# Mutating a minibinder against a nuclear transport factor 2 family protein

The target was a nuclear transport factor 2 family protein from the Terrabacteria group.

Target sequence: MDVVEQIRERTEAMWEVYNSHDADALAAFYEPSYWTTEEEEVRANMRPFRNFGISIRPEETSPPTEIAPGQWEIRQTGHFPLGSVKLVFIWQEFDGVWLLIHTDAE

Starting minibinder sequence: GEEREDIIYFLLRFVFRRPPGRPFDPAEWRRRFRRAKRRAKRLREELKRELAESGEPDPRLELLLAFLTEMLDVMDEQEEIREKLAESQ

Folding the sequences together gives this model.
Amino acid sequence: MDVVEQIRERTEAMWEVYNSHDADALAAFYEPSYWTTEEEEVRANMRPFRNFGISIRPEETSPPTEIAPGQWEIRQTGHFPLGSVKLVFIWQEFDGVWLLIHTDAE
Amino acid sequence: GEEREDIIYFLLRFVFRRPPGRPFDPAEWRRRFRRAKRRAKRLREELKRELAESGEPDPRLELLLAFLTEMLDVMDEQEEIREKLAESQ
């Protein structure tokens, strides 16, 4: 499977976990030192969606693109009943596993 | 309607958005963050008035009000988290 499809599959798996509202499981998708810096905010940001049982449905808006050696960016719009948000994810591979090294909203 | 969707979209940009990279102006970021918080608070008060004036249950507006309230709590937590990170840097 090429890298573009690997990133798409990894991002889809991440969303399945995010939409199960299990932040502990979501940690496996982050580079460990990055998770350490992001964990508290990720848990806070997830809480409204968890509390009201709301799932974010992603729509790819830019294909996975290598923006630096080994670092791949994918852009999506996250849709849910009350609105949408434009998202950016940067993935890097560590020992055969794609991990988030950056997340942002535009 | 359309104004409410714009406010929610704008608010979500600050809930999920990290401070921008370079060039970066922390004072401008704080001003925008506080503005988003004030706009969300005004929307919350508008929804409260709308529900009170209707006199009938409106489950969609009740959900929006509750979700917005939780997001405002998240914004307060984000300020605390970011202050702690800045102090540890």

All structures and outcomes here were predicted by a model, and although plausible, none was verified by measurement.

## Met71 to His

The first mutant changed Met71, in the binder's third helix, to His. The methionine had rested against the target's Pro48.

This was computed to be highly unfavorable, and the starting design remained the current lead. His71 only grazed Pro48. Elsewhere some contacts formed, but binder Phe16 and Phe67 lost touch with target Val85 and Phe80, respectively. A rigid, polar ring probably fitted this space less well than a flexible, nonpolar chain.

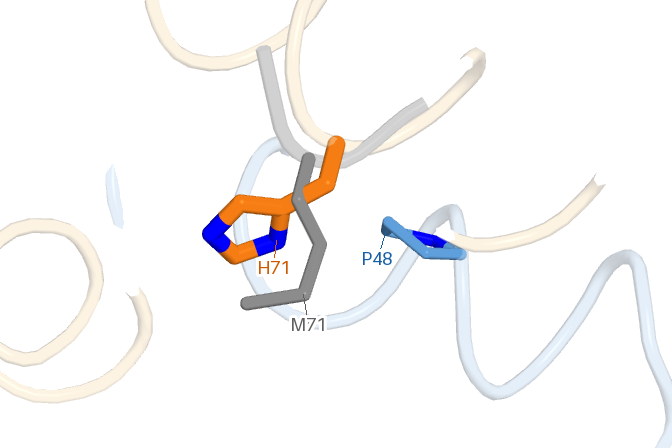
Binder Met71 to His, with the old side chain in gray, the new one in orange and the target's Pro48 in blue. Throughout, dashed lines are the polar contacts of just the one model drawn; the text follows the consensus of the predictions, so the two can differ.

## Phe67 to Leu

One helical turn away, binder Phe67 sat among the target's Pro48, Phe49, Phe52, Ile54, Phe80 and Leu82. It was mutated to Leu.

The mutant was far inferior by the score and was dropped. It could not be placed reliably on the target, so its contacts were unknown. Leucine is hydrophobic too, but it may have lacked the size and flat face that this aromatic pocket accommodated.

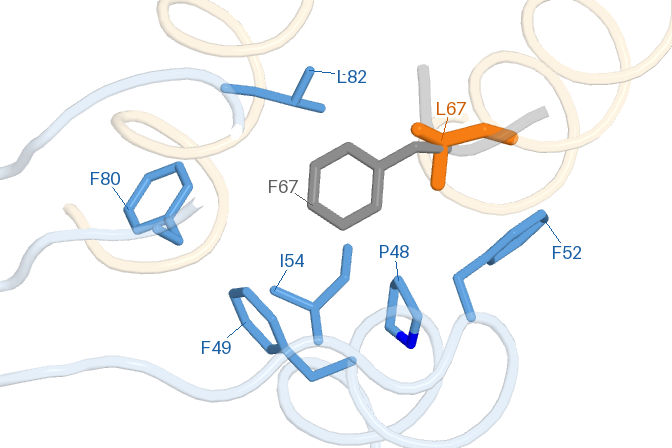
Binder Phe67 to Leu among target Pro48, Phe49, Phe52, Ile54, Phe80 and Leu82.

## Asp73 to Asn

Binder Asp73, a third-helix residue in marginal contact with target Arg47, became Asn, which has a similar shape but no charge.

The mutation was computed to be unfavorable and was not kept. Asn73 brushed Arg47 just as lightly, so the contacts did not explain the result.

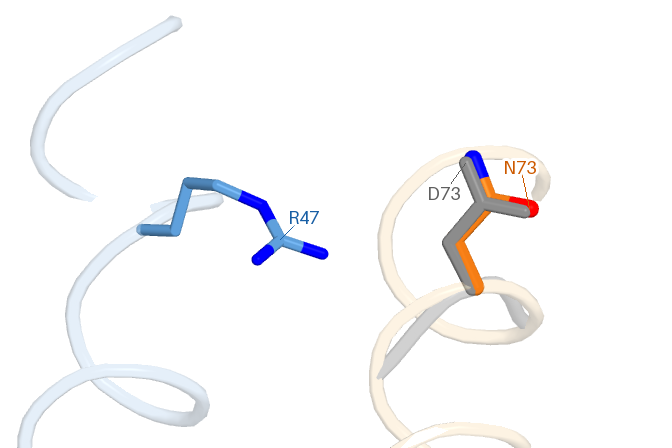
Binder Asp73 to Asn near target Arg47.

## Ala66 to Gly and Asp73 to Glu

Two mutations were combined in the binder's third helix: Ala66 to Gly and Asp73 to Glu. Ala66 had packed against target Phe52, while Asp73 lay at the fringe of target Arg47.

The pair proved superior by the score, and this mutant became the current lead. Gly66 hardly reached Phe52 and Glu73 still only skimmed Arg47, but binder Leu64 now met target Leu82. Removing a methyl group may have let the helix settle differently, although neither mutation was tested alone.

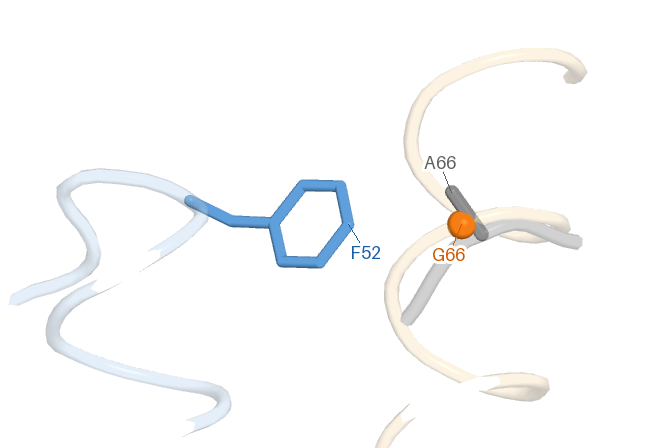
Binder Ala66 to Gly beside target Phe52.

## Gly66 to Phe and Ile81 to Arg

The next mutant changed binder Gly66 to Phe and Ile81 to Arg. The glycine had scarcely touched target Phe52, and the isoleucine, farther along the same helix, had leaned on target Glu40 and Glu41.

By the score it was greatly inferior to the current lead, and no dependable model of the complex emerged. A bulky ring may have crowded Phe52, or arginine may have sacrificed useful packing despite its complementary charge.

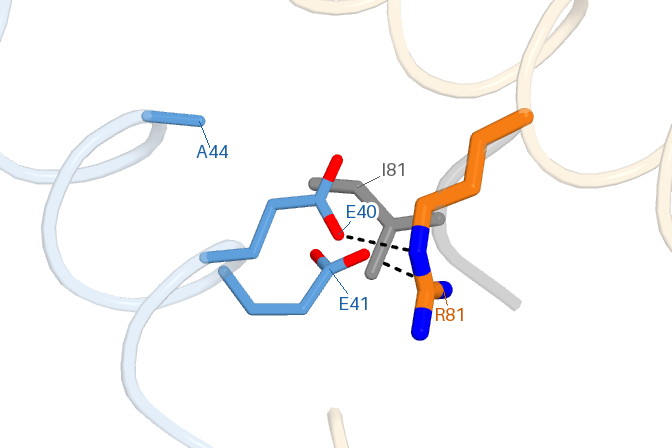
Binder Ile81 to Arg with target Glu40, Glu41 and Ala44.

## Glu73 to Gln and Gln78 to Asn

Binder Glu73 to Gln removed a charge at the edge of target Arg47. Alongside it, Gln78 to Asn shortened a binder side chain that had hydrogen-bonded to target Asn45.

The combination was computed to be roughly neutral, so the current lead stood. Gln73 remained peripheral, while Asn78 kept the bond to Asn45 and rested against target Glu41. The shorter amide apparently could fill the same role.

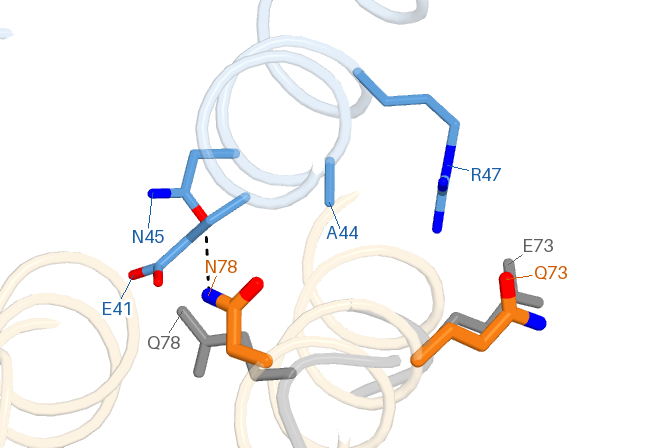
Binder Gln78 to Asn and Glu73 to Gln with target Glu41, Ala44, Asn45 and Arg47.

## Leu12 to Ile and Glu70 to Gly

In the binder's first helix, Leu12, which contacted target Phe80 and Val85, became Ile. In its third helix, Glu70 became Gly. That glutamate had formed a salt bridge with target Arg47 and lain against Pro48 and Phe52.

This mutant was inferior by the score and was set aside. Ile12 retained both partners, whereas Gly70 kept only a faint contact with Pro48. Lost packing at position 70 was a plausible cause, though the branched isoleucine could also have contributed.

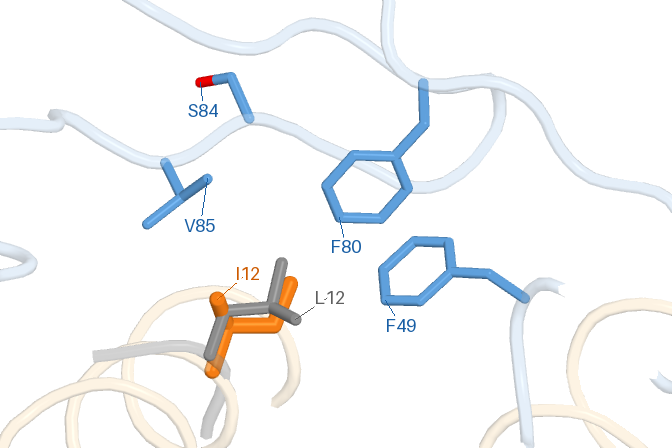
Binder Leu12 to Ile with target Phe49, Phe80, Ser84 and Val85.

## Phe67 to Tyr and Leu85 to Ile

Binder Phe67 to Tyr added a hydroxyl to the ring surrounded by target Pro48, Phe49, Ile54, Phe80 and Leu82. It was paired with Leu85 to Ile, near the end of the binder's third helix, where the leucine had just grazed target Thr37.

The computed effect was strongly unfavorable, leaving the current lead in place. The mutant's position on the target was uncertain. Burying a hydroxyl among nonpolar side chains is usually costly, which made Tyr67 the likelier cause.

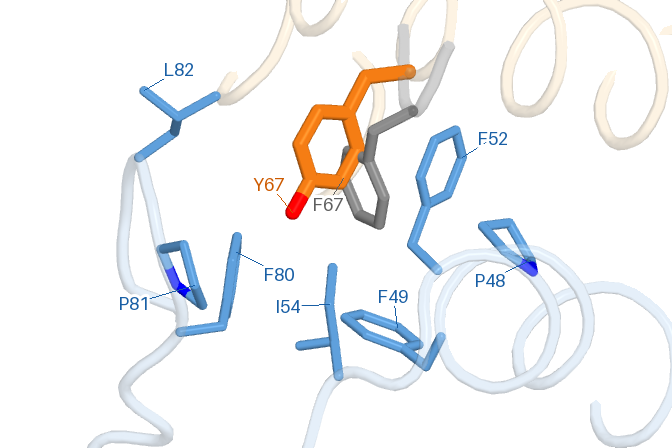
Binder Phe67 to Tyr among target Pro48, Phe49, Phe52, Ile54, Phe80, Pro81 and Leu82.

## Phe67 to Leu and Glu73 to Lys

Here binder Phe67 to Leu, in the target's hydrophobic pocket, was combined with Glu73 to Lys, a charge reversal at a binder position that barely reached target Arg47.

Far inferior by the score, this mutant was also discarded, and it gave no trustworthy bound structure. Leu67 alone had been highly unfavorable in the starting design, so it could account for the result without any penalty from the lysine.

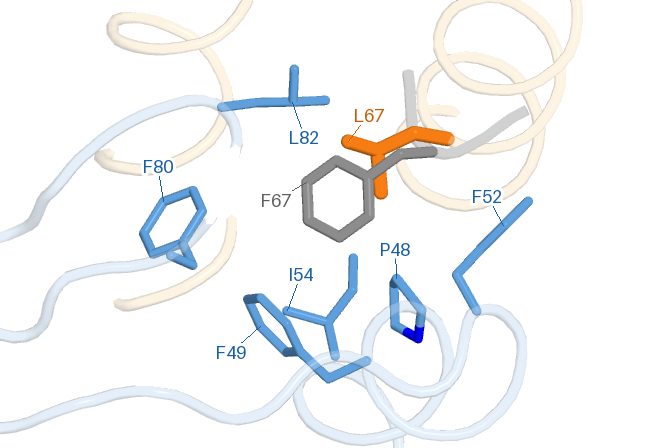
Binder Phe67 to Leu with target Pro48, Phe49, Phe52, Ile54, Phe80 and Leu82.

## Arg17 to Glu and Leu63 to Phe

Binder Arg17, in the loop after the first helix, had rested on target Ala105 and was changed to Glu. Binder Leu63, in the third helix, had contacted target Phe52 and was changed to Phe.

Together they were computed to be unfavorable, and neither was retained. Phe63 reached target Ile54 and Leu82 as well as Phe52. However, binder Phe67 traded target Phe80 for Phe52, and binder Leu12 lost target Val85. The larger ring may have displaced its neighbors, or Glu17, now just touching target Asp104 and Ala105, may have been repelled by the acidic surroundings.

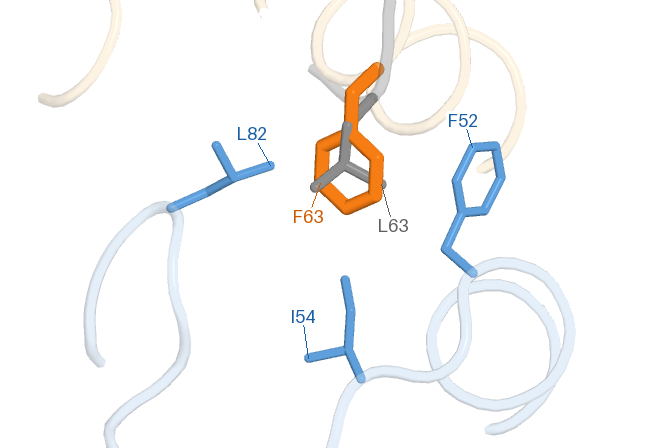
Binder Leu63 to Phe with target Phe52, Ile54 and Leu82.

## Ile8 to Tyr and Gln78 to Arg

This mutant carried binder Ile8 to Tyr and Gln78 to Arg. Ile8, in the first helix, had made glancing contact with target Leu82, and Gln78 had hydrogen-bonded to target Asn45.

It came out inferior to the current lead by the score. Tyr8 stayed marginal, while Arg78 packed against target Glu41 and formed a salt bridge with it, giving up the bond to Asn45. That bond may have been worth more than the new charge pair, though the tyrosine's effect could not be separated.

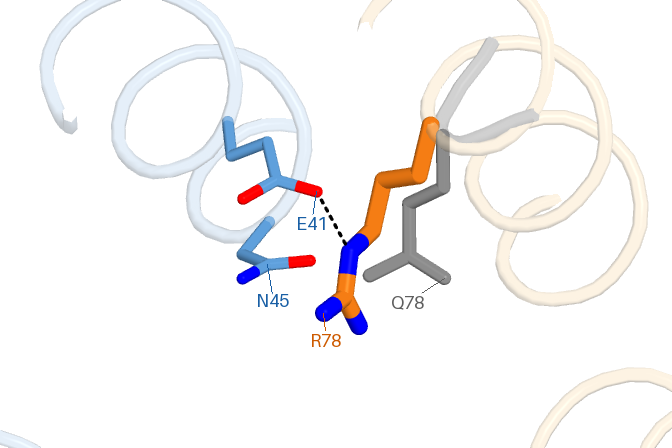
Binder Gln78 to Arg with target Glu41 and Asn45.

## Arg17 to Gln

The binder's loop residue Arg17, lying against target Ala105, was next mutated to Gln on its own.

The score was essentially unchanged, and the current lead kept its arginine. Gln17 hydrogen-bonded to the backbone of Ala105, and binder Arg18 gained packing against target Asp104. A positive charge at position 17 therefore seemed dispensable.

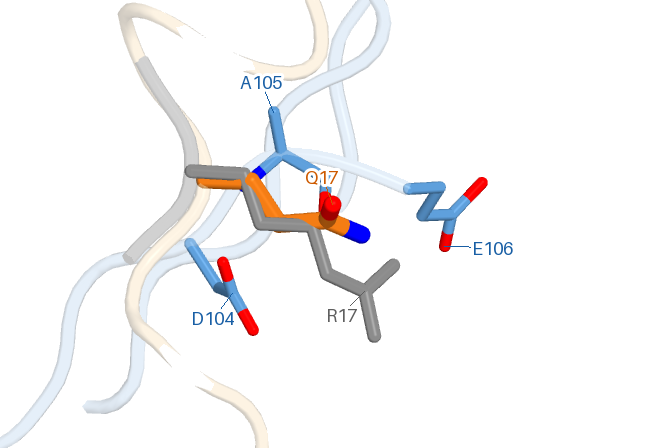
Binder Arg17 to Gln beside target Asp104, Ala105 and Glu106.

## Val74 to Ile

Binder Val74 to Ile added one carbon to a third-helix side chain nestled against target Ala44 and Pro48.

The mutation was computed to be very unfavorable and was rejected. Ile74 touched the same residues, but binder Ile81 lost its packing with target Glu41. Where two helices meet closely, even a little extra bulk can push them apart, which may have happened here.

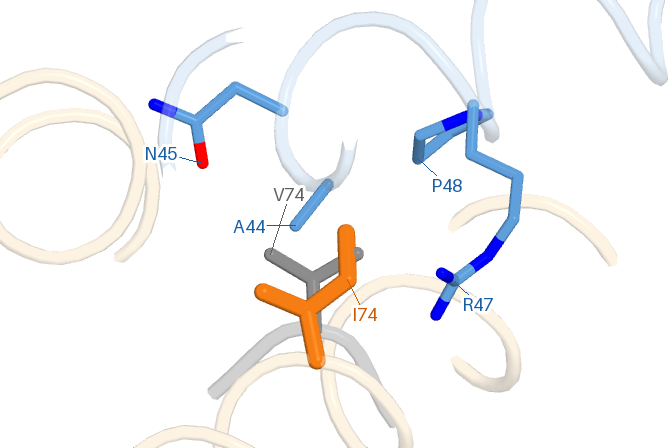
Binder Val74 to Ile with target Ala44, Asn45, Arg47 and Pro48.

## Tyr9 to Arg and Glu70 to Asp

Binder Tyr9, a first-helix residue resting on target Ser84, became Arg. Binder Glu70, which paired with target Arg47 and contacted Pro48 and Phe52, was shortened to Asp.

This mutant was superior by the score and took over as the current lead. Arg9 only brushed Ser84. Asp70 kept the packing but exchanged the salt bridge for a hydrogen bond to target Asn51, and binder Val74 gained contact with target Asn45. The shorter acid may have fitted better, or Arg9 may have complemented the target's overall negative charge. Neither could be credited alone.

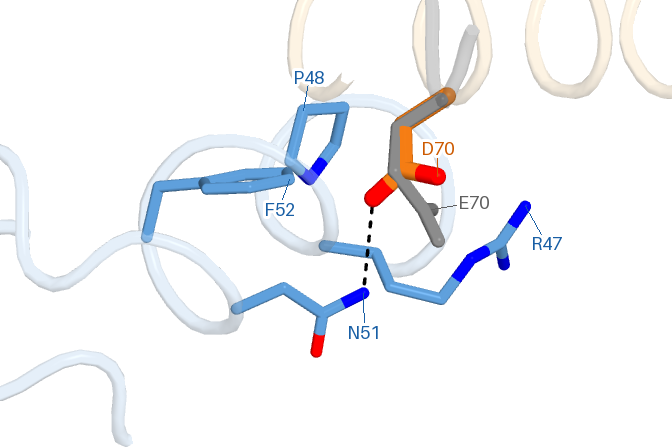
Binder Glu70 to Asp with target Arg47, Pro48, Asn51 and Phe52.

## Phe16 to Leu and Arg17 to Gln

At the end of the binder's first helix, Phe16 to Leu was combined with Arg17 to Gln in the adjoining loop. Phe16 had packed against target Phe49, Val85 and Leu87, and Arg17 against target Ala105.

The pair was computed to be strongly unfavorable and was not carried forward. Gln17 still met Ala105, but Leu16 retained only Val85. Binder Leu12 and Val74 also lost target Val85 and Asn45, respectively. Since Gln17 alone had been neutral in the previous lead, the missing aromatic ring was the more probable cause.

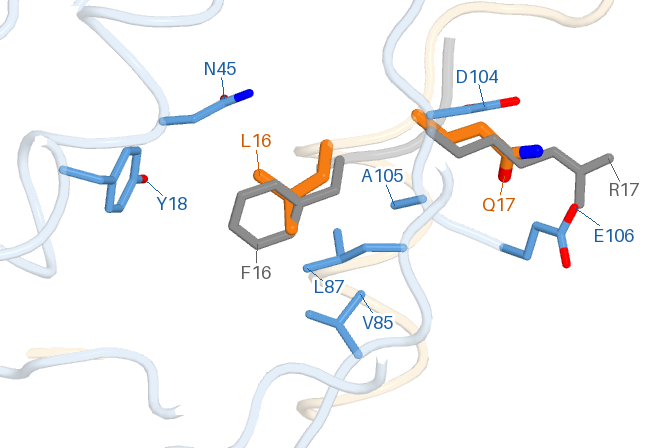
Binder Phe16 to Leu and Arg17 to Gln with target residues including Asn45, Val85, Leu87 and Ala105.

## Phe10 to Asp

Binder Phe10, in the first helix, had no consistent contact with the target. It was mutated to Asp, replacing a large nonpolar ring with a small acid.

The change was computed to be favorable and joined the current lead. Asp10 made no lasting target contact either, yet binder Phe16 now touched target Asn45, binder Met71 reached target Phe49, and binder Gln78 hydrogen-bonded to target Glu41. The effect was presumably indirect, perhaps a small shift in how the helices sat.

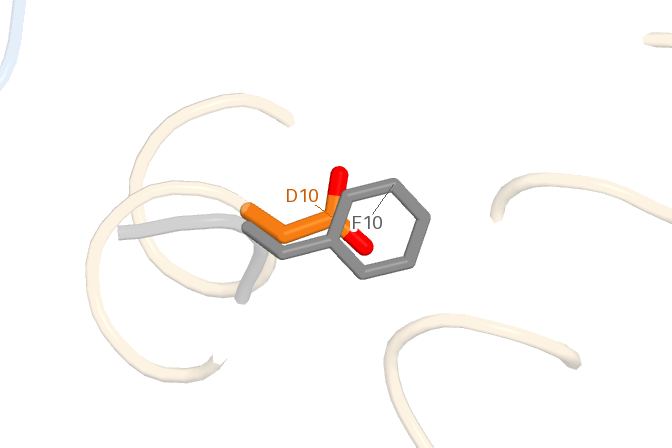
Binder Phe10 to Asp, with no target residue close enough to be drawn.

## Phe16 to Leu

Binder Phe16 to Leu was then made alone. In the current lead, the ring contacted target Asn45, Phe49, Val85 and Leu87.

The mutant was inferior by the score, so phenylalanine stayed. Leu16 kept Asn45 and Val85 but lost Phe49 and Leu87, and binder Met71 also parted from Phe49. This supported the inference that leucine was too small to span the hydrophobic patch.

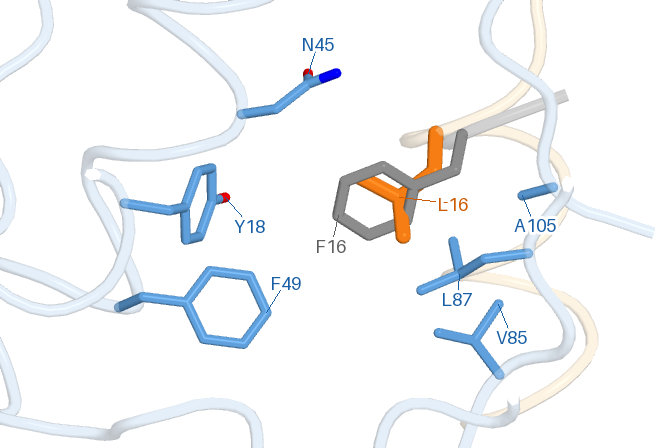
Binder Phe16 to Leu with target Tyr18, Asn45, Phe49, Val85, Leu87 and Ala105.

## The final design

The best design carried Tyr9 to Arg, Phe10 to Asp, Ala66 to Gly, Glu70 to Asp and Asp73 to Glu. It was far superior to the starting design by the score, and its interface was predicted with confidence.

Final sequence: GEEREDIIRDLLRFVFRRPPGRPFDPAEWRRRFRRAKRRAKRLREELKRELAESGEPDPRLELLLGFLTDMLEVMDEQEEIREKLAESQ

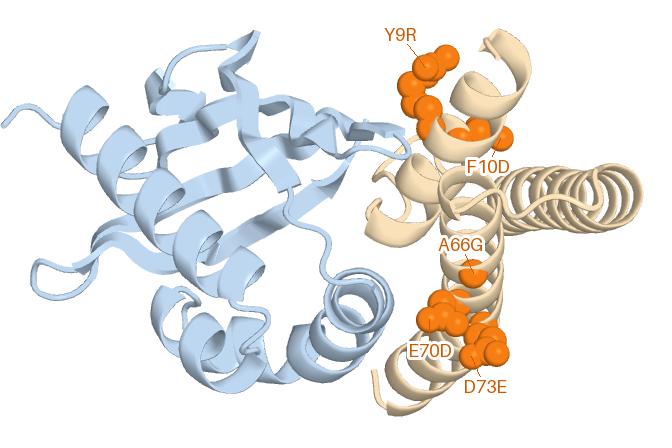
The final complex, with the target in pale blue, the binder in pale orange and the side chains that differ from the start as orange spheres.

## What this target wants from a binder

The predictions favored a hydrophobic center built on two binder phenylalanines. Phe67 filled the pocket lined by target Pro48, Phe49, Phe52, Ile54, Phe80 and Leu82, while Phe16 spanned target Phe49, Val85 and Leu87. Binder leucines 12, 63 and 64 flanked them. Against the target helix bearing Ala44 and Pro48, the binder fared best with a flexible, nonpolar Met71 and a compact Val74.

Around this center, the favored binder had an amide at position 78 to hydrogen-bond with target Asn45, and a short acid at 70 reaching target Asn51. Binder Arg18, Glu77 and Arg82 formed modelled salt bridges with target Glu38, Arg47 and Glu41, respectively, though they were never varied. Binder position 17 accepted Arg or Gln, and position 10, outside the interface, did better with Asp than Phe.

The predictions argued against Leu at binder positions 16 or 67, His at 71, Asn at 73 and Ile at 74. Evidence against Glu17, Phe63, Phe66, Tyr67, Gly70, Arg78 and Arg81 in the binder was less direct, since each came with a second mutation. Overall, they favored preserving the closely fitted center and adjusting the residues around it.